# Designing a minibinder for a Xanthobacter response regulator receiver protein

The target is a response regulator receiver protein from Xanthobacter.

Target sequence: MIVSNEAPGFVVHVVDDDPAVCNSLKFALEVDGFNVRTYAGSADVLAAELSHGGCMIVDYNLPGLNGLDLLRELDRRDVHLPAFLITSNPALHVRSRATAQGVAIIEKPLLGNQLSEAVRDSFARSGRC

Starting minibinder sequence: MSPRIRRLLREVKELGKNHEDYKSRVDRFAAHVREQAEKGMSEELEQAIIMVLEKMIEKIENN

A model of the two together, with the target as the first chain:
């Protein structure tokens, strides 16, 4: 059915406790044509109803659950969105946890089209599922 | 506001004058940058703003 392609949207969920950073990342992704929702912390994400066919961009340092703990909790709730952890100079244990959880790390500072390419690749894969 | 951000803002606003579909977005982002400059910007925020401005310039120039 041709019309069914119009119902579900790909949403990029950006989680960062600095609203100015969230707004900046939202602008960047909207330039590439993505729909973006922003969240100030783990509580806001866990209270939200996350849609299919999206991805998550999560800062490691969040109030409440840190970014990896948040992603683990979402997995426990059967929310399985591709996720990218944004962090500066991650310690070895953070890298090890991200790898074990299947979460890609994007190190700050965000350079070039690094974020957009990761999201674009995630979008391409979700359009086939 | 750093000199690099000021230059990029000037460039993106000039490009936006000739691209109606980007002008509103450019104006809103410029307002965002000005507001944050008044409050003081962390290095992390400055890098994010630079990334956005460079992306906007590239997108406008390639259309």
């Amino acid at each position: 059915m041709i019309v069914s392609n119009e119902a579900p949207g790909f949403v990029v969920h950006v989680v960062d406790d600095d609203p100015a950073v969230c707004n900046s990342l939202k602008f960047a992704l909207e330039v590439d044509g993505f729909n973006v929702r922003t969240y100030a912390g783990s509580a806001d994400v866990l209270a939200a109803e996350l849609s299919h066919g999206g991805c998550m961009i999560v800062d490691y340092n969040l109030p409440g659950l840190n970014g990896l703990d948040l992603l683990r909790e979402l997995d426990r709730r059967d929310v399985h969105l591709p996720a990218f952890l944004i962090t500066s100079n991650p310690a070895l244990h953070v890298r090890s946890r991200a790898t074990a959880q299947g979460v890609a790390i994007i190190e700050k500072p965000l350079l070039g089209n690094q974020l957009s390419e990761a999201v674009r690749d995630s979008f391409a894969r979700s359009g086939r599922c | 506001m750093s000199p690099r951000i000021r230059r990029l803002l000037r460039e993106v606003k000039e490009l936006g004058k000739n691209h109606e579909d980007y002008k509103s977005r450019v104006d809103r982002f410029a307002a965002h940058v000005r507001e944050q400059a008044e409050k003081g910007m962390s290095e992390e925020l400055e890098q994010a703003i630079i990334m956005v401005l460079e992306k906007m310039i590239e997108k406008i120039e390639n259309n």

All structures here are models, and every effect on binding is a computed estimate that has not been tested by experiment.

## The face around target S24, F27 and V31

Round 1 makes the replacements R28→N/A48→S/V52→S in the binder, and together they are predicted to diminish binding. In the starting design, R28 on binder helix 2 lies against the target's F27. On helix 3, V52 rests on target S24 and A28, while A48 only grazes S24. The variant cannot be placed on the target with confidence, so its new contacts are unknown. Small polar side chains plausibly cover this helical face less well, but no single replacement can be blamed.

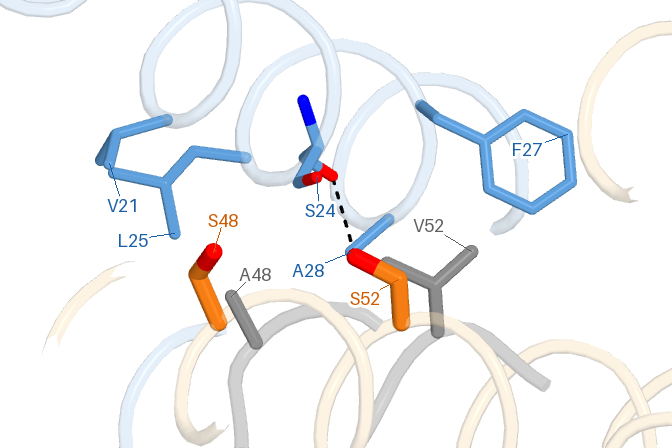
Binder replacements V52→S and A48→S near target V21, S24, L25, F27 and A28, with old side chains in gray, new ones in orange and target residues in blue. The close-ups each come from a single predicted structure, whose polar contacts are dashed; the text goes by what most predictions agree on, which may be fewer bonds.

Round 2 tries R25→I/R28→V/H32→L, all on helix 2, and gives a poorer predicted binder than the starting design, which remains the baseline. Both arginines touch target F27, and H32 sits against target A20 and N23 while hydrogen bonding to N23 and S24. Again, no reliable bound arrangement emerges. Leucine cannot make the hydrogen bonds of histidine, and the β-branched isoleucine and valine are less suited to a helix than arginine. Either could contribute to the loss.

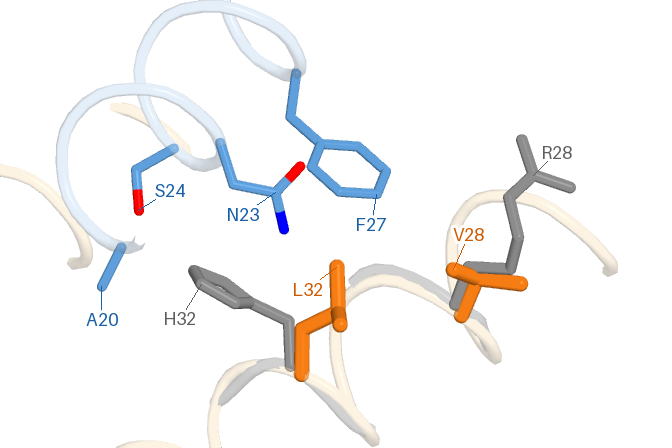
Binder replacements H32→L and R28→V, overlaid on the earlier design's pose, with target A20, N23, S24 and F27.

In round 3, R25→L alone is predicted to boost binding greatly. Where the arginine meets only target F27, the leucine reaches both F27 and V31. Elsewhere, binder M56 also comes against V31, and binder H32 gains a hydrogen bond to the backbone of target A20. The likely reason for the gain is that F27 and V31 form a nonpolar patch, which leucine can cover without bringing a charge along. This design becomes the baseline.

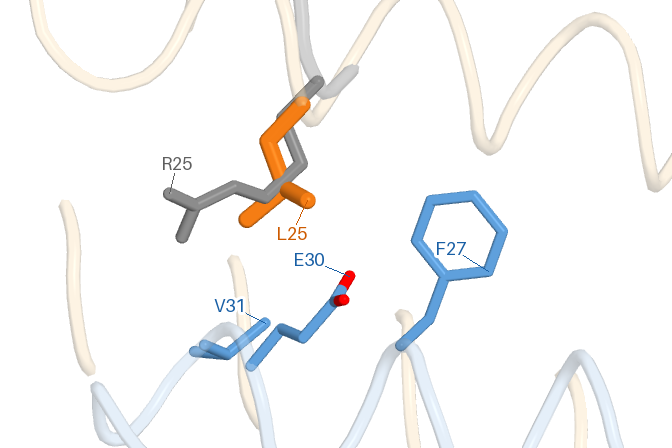
Binder replacement R25→L beside target F27, E30 and V31.

Round 4 tests V52→T on helix 3, which is predicted to diminish binding. The baseline valine touches target S24, F27 and A28. Threonine keeps the contacts with F27 and A28 and hydrogen bonds to the backbone of S24, while binder M56 picks up a contact with F27. These contacts do not explain the loss, although burying a hydroxyl can cost more than its hydrogen bond returns. Valine stays in the baseline.

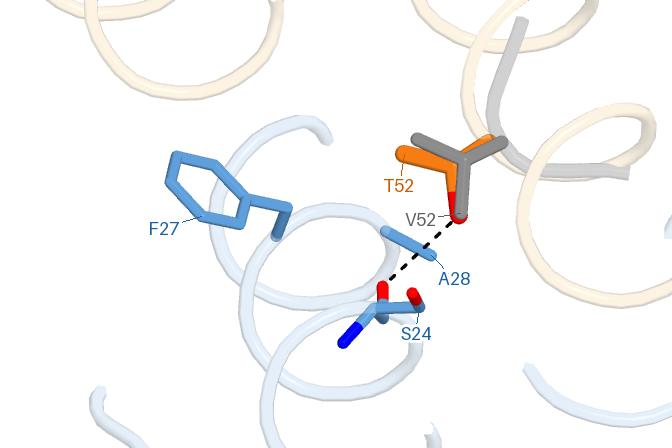
Binder replacement V52→T with target S24, F27 and A28.

## Target L25, L110, L115 and their surroundings

Round 5 combines A48→T/M51→F/V52→T, and the result is a better predicted binder. Binder M51 touches only target L110, whereas F51 lies among target L25, A28, L110, L111 and L115, linking nonpolar residues from the target's helices and an adjacent loop. T48 rests on target S24 and L25, where alanine hardly reaches the surface, and T52 again bonds to the backbone of S24. Beyond these sites, binder Y22 meets target V31, while binder K55 leaves target A28 and comes near the positively charged R120.

Because V52→T is unfavorable alone, the gain probably comes from its companions or from how they fit together. All three replacements enter the baseline.

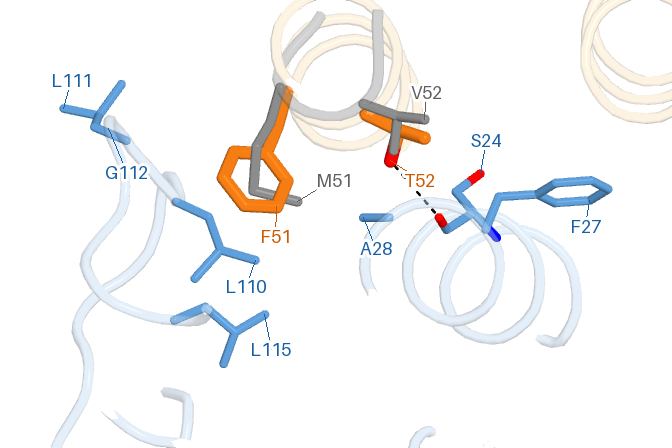
Binder replacements M51→F and V52→T with target S24, F27, A28, L110, L111, G112 and L115.

Round 6 brings F29→L/M56→L and a much poorer predicted binder. F29 on helix 2 spans target S24 and F27, but leucine retains only F27. M56 on helix 3 spans target F27 and V31, but leucine retains only V31. The surrounding contacts shift too: binder Y22 moves from target V31 to I2, D21 bonds to the backbone of target M1, and H32 gains F27 while losing its bond to the A20 backbone. Both new side chains are still hydrophobic, which suggests that shape and reach matter here, though their separate effects are unknown. Neither is kept.

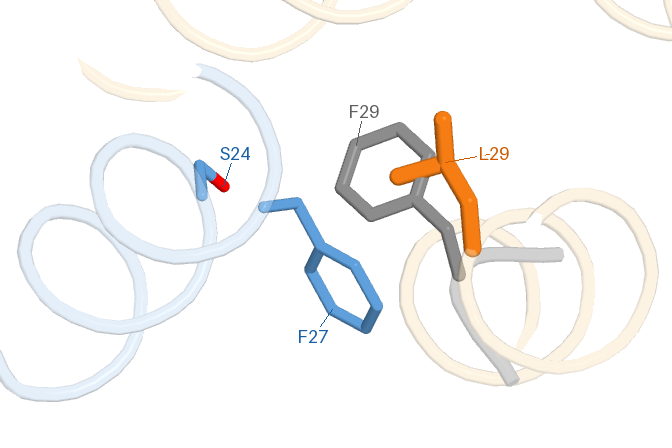
Binder replacement F29→L next to target S24 and F27.

Round 7 applies F51→M, which is predicted to diminish binding sharply. Methionine holds on to target A28 and L110 but gives up L25, L111 and L115. Binder Y22 also loses target V31, and binder K59 loses its salt bridge to target D32. Since T48 and T52 are still present, this round isolates position 51 and supports a major role for phenylalanine in the round 5 gain. Its broad, rigid ring appears to fill the leucine-lined pocket better than a slender, flexible chain. The baseline keeps F51.

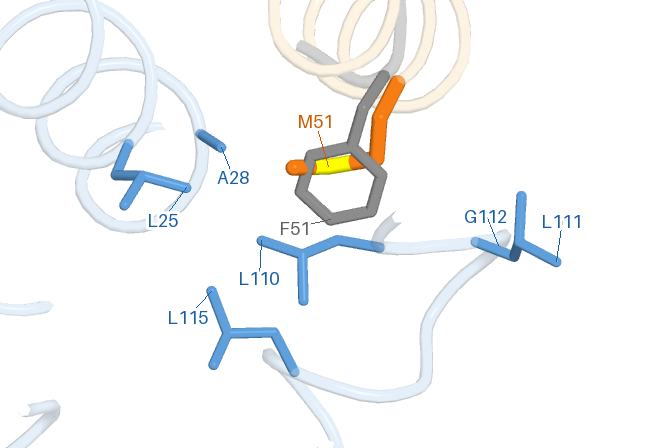
Binder replacement F51→M among target L25, A28, L110, L111, G112 and L115.

## The polar rim

In round 8, Q36→E leaves predicted binding essentially unchanged. Both side chains lie against target A20 from binder helix 2. They are almost the same size, and alanine offers no charged partner, so this contact seems indifferent to the added negative charge. Q36 is retained.

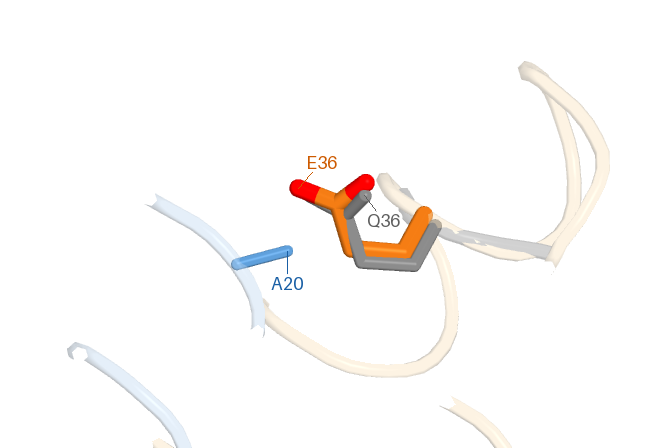
Binder replacement Q36→E beside target A20.

Round 9 pairs H32→D/K55→E, a combination predicted to boost binding. On helix 2, the binder's new D32 keeps the histidine's hydrogen bond to target N23 but loses its other contacts with A20, N23 and S24. On helix 3, K55 forms a salt bridge with the target's D32 and a hydrogen bond with S116, but it also sits near the like charge of R120. E55 keeps the S116 bond and gives up both the salt bridge and the repulsion. Meanwhile, binder D21 and Y22 engage the target's N-terminal M1 and I2, T48 exchanges side-chain packing on target S24 for a backbone hydrogen bond, and E44 leaves target V21.

Relief of the repulsion from R120 is one plausible cause, but neither replacement is tested alone. The lesson is that a design can lose a salt bridge and still improve in the predictions. Both replacements join the baseline.

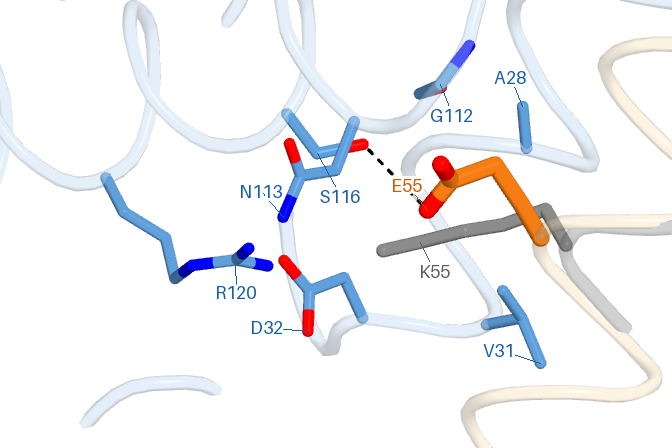
Binder replacement K55→E with target A28, V31, D32, G112, N113, S116 and R120.

## The start of helix 2 and the target's N-terminus

Round 10 makes Y22→F, with no appreciable change in predicted binding. Tyrosine and phenylalanine both lie against target I2 and V31. The ring evidently supplies the contact with these nonpolar residues, and the hydroxyl seems dispensable. The baseline keeps tyrosine.

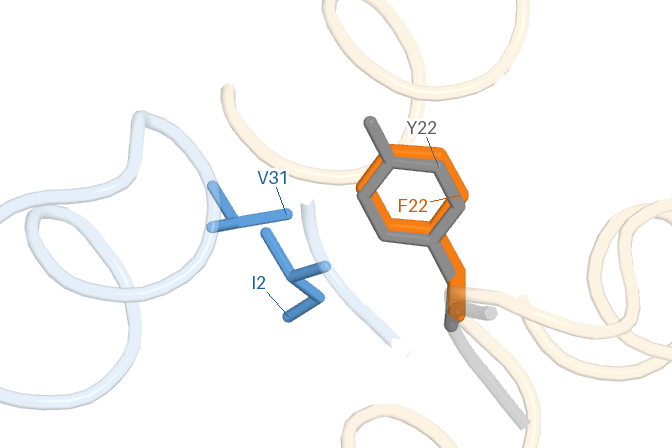
Binder replacement Y22→F with target I2 and V31.

With D21→Q in round 11, predicted binding again stays about level. The binder's aspartate touches target M1 and hydrogen bonds to its backbone, whereas glutamine keeps only the packing. Chain ends are often mobile and exposed to water, which may be why this bond counts for little. D21 stays.

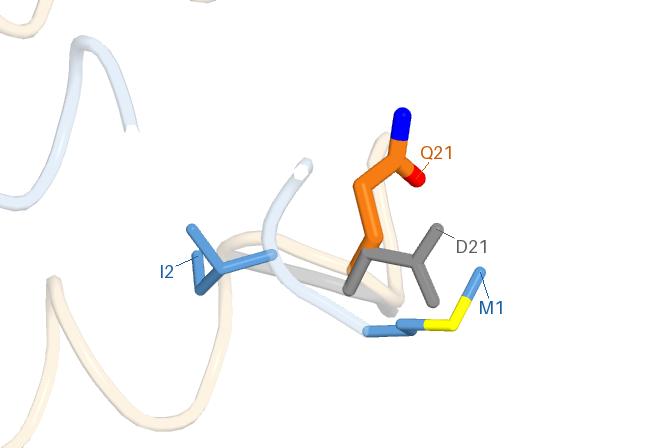
Binder replacement D21→Q near target M1 and I2.

Round 12 introduces E20→P/E43→Q and yields a poorer predicted binder. Neither position, on helices 2 and 3 respectively, has a persistent contact with the target before or after, so contacts offer no explanation. Proline restricts the backbone, and the pair removes two negative charges, so an indirect effect on shape or electrostatics is possible. The baseline is unchanged.

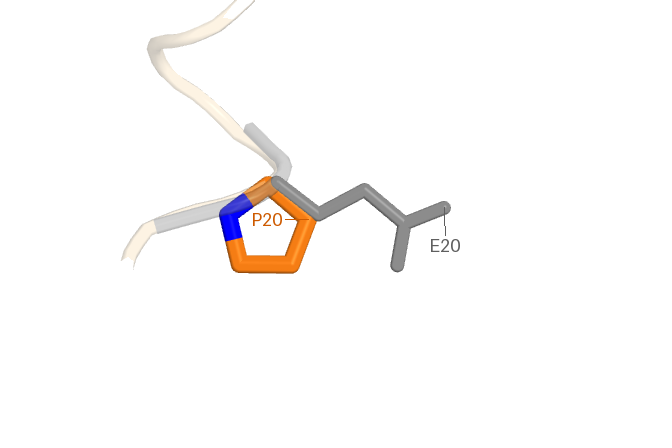
Binder replacement E20→P, with no target residue close enough to be drawn.

## Helices 2 and 3 around target F27

In round 13, L25→W/I49→P is predicted to diminish binding severely. The baseline's L25 fits against target F27, E30 and V31, while I49 only brushes target S24. The variant has no dependable placement on the target. Tryptophan may be too bulky for the leucine's site, and proline within helix 3 removes a backbone hydrogen bond and may bend the helix. The two effects cannot be separated, and both replacements are dropped.

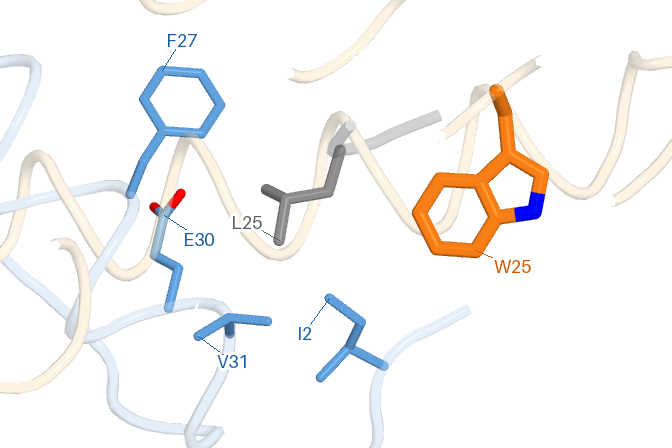
Binder replacement L25→W, overlaid on the earlier design's pose, with target I2, F27, E30 and V31.

Round 14 changes only F29→S, producing a far poorer predicted binder. The phenylalanine covers target S24 and F27, and with serine the model no longer settles on a trustworthy complex. This single replacement shows how much the prediction depends on position 29. Together with the leucine variant of round 6, it suggests that a large aromatic side chain is needed, whether to cover the target, to support the binder's own helices, or both. F29 remains.

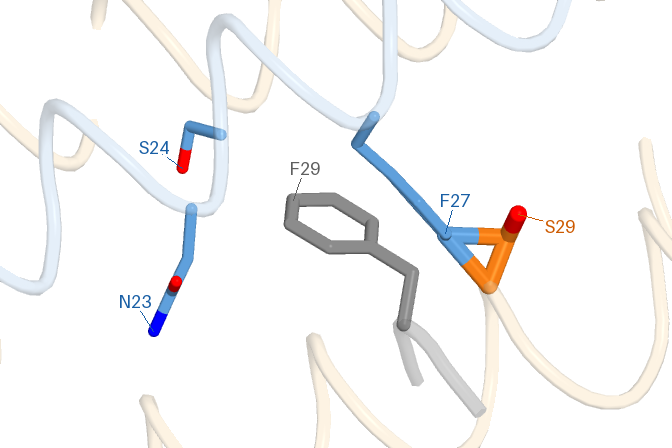
Binder replacement F29→S with target N23, S24 and F27.

For round 15 the replacements are R28→W/T52→L, and they are predicted to diminish binding greatly. Binder R28 lies along target F27, while T52 hydrogen bonds to S24 and fits closely against S24, F27 and A28. The variant's position on the target is too uncertain to read new contacts from it. Both side chains grow bulkier, and leucine cannot supply threonine's hydrogen bonds, so crowding or lost polar contacts may be responsible. Neither replacement is carried forward.

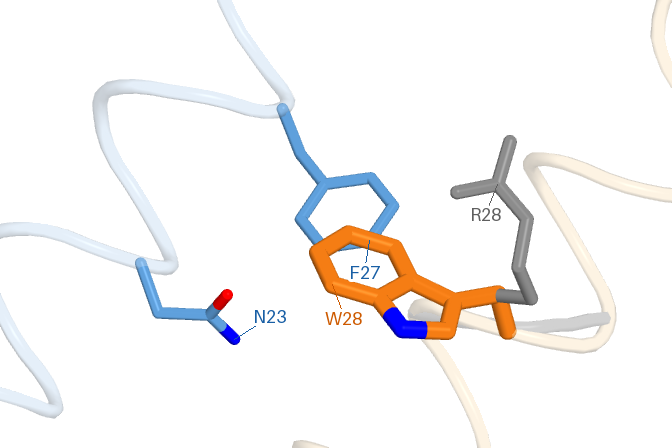
Binder replacement R28→W, overlaid on the earlier design's pose, with target N23 and F27.

Round 16 tests L25→R/M56→F, which makes a much poorer predicted binder. Arginine at binder position 25 again reaches only target F27, losing the leucine's contacts with E30 and V31. F56 touches target F27 and V31, just as methionine does. Elsewhere, binder Y22 loses target I2 and R28 loses F27, while V26 gains F27 and E44 bonds to target S88. In light of round 3, the return to arginine is the likelier cause, although F56 may contribute. The baseline stands.

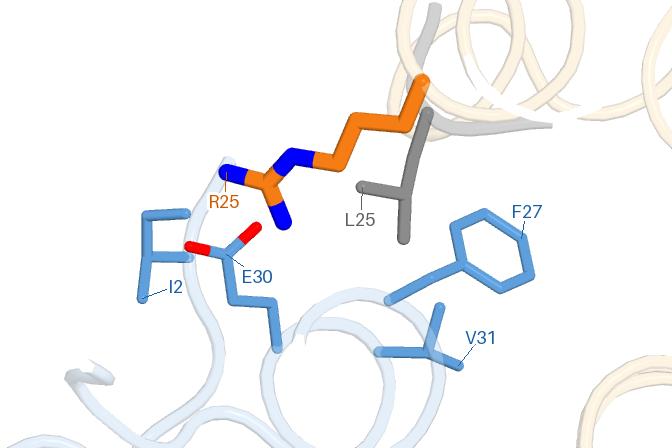
Binder replacement L25→R with target I2, F27, E30 and V31.

## The whole interface

The best design is the one from round 9. It carries R25→L/H32→D/A48→T/M51→F/V52→T/K55→E, has a confidently modeled interface, and is a far better predicted binder than the starting design.

Final sequence: MSPRIRRLLREVKELGKNHEDYKSLVDRFAADVREQAEKGMSEELEQTIIFTLEEMIEKIENN

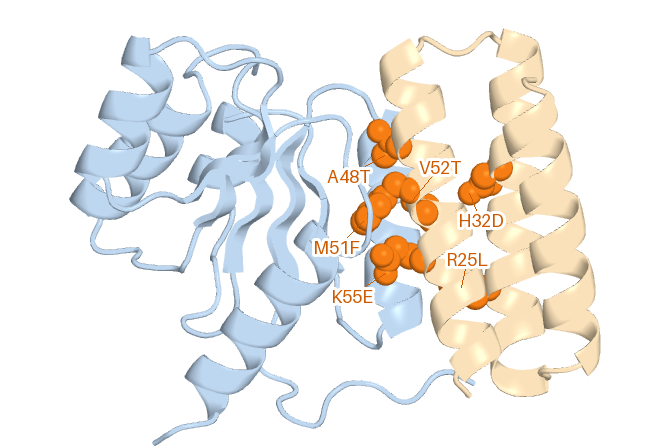
The whole final complex, with the target in pale blue, the binder in pale orange and the side chains that differ from the start as orange spheres.

The predictions favor a binder that covers two neighboring nonpolar regions, and single replacements identify three binder positions that carry this interface. Position 25 favors leucine over arginine against target F27 and V31. Position 29 favors phenylalanine over target S24 and F27. Position 51 favors phenylalanine in the pocket formed by target L25, A28, L110 and L115.

Support for the other choices comes from combinations. The best design has threonines at binder positions 48 and 52 beside target S24, although T52 is unfavorable without T48 and F51. It keeps R28 and M56 against target F27, and uses acidic residues at binder positions 32 and 55 to hydrogen bond with target N23 and S116. Binder positions 21, 22 and 36 tolerate the conservative replacements tried.

The predictions argue against shrinking either phenylalanine or restoring arginine at position 25. More tentatively, they disfavor tryptophan at 25 or 28, serine or leucine at 52, proline in the binding helices, and a positive charge near target R120.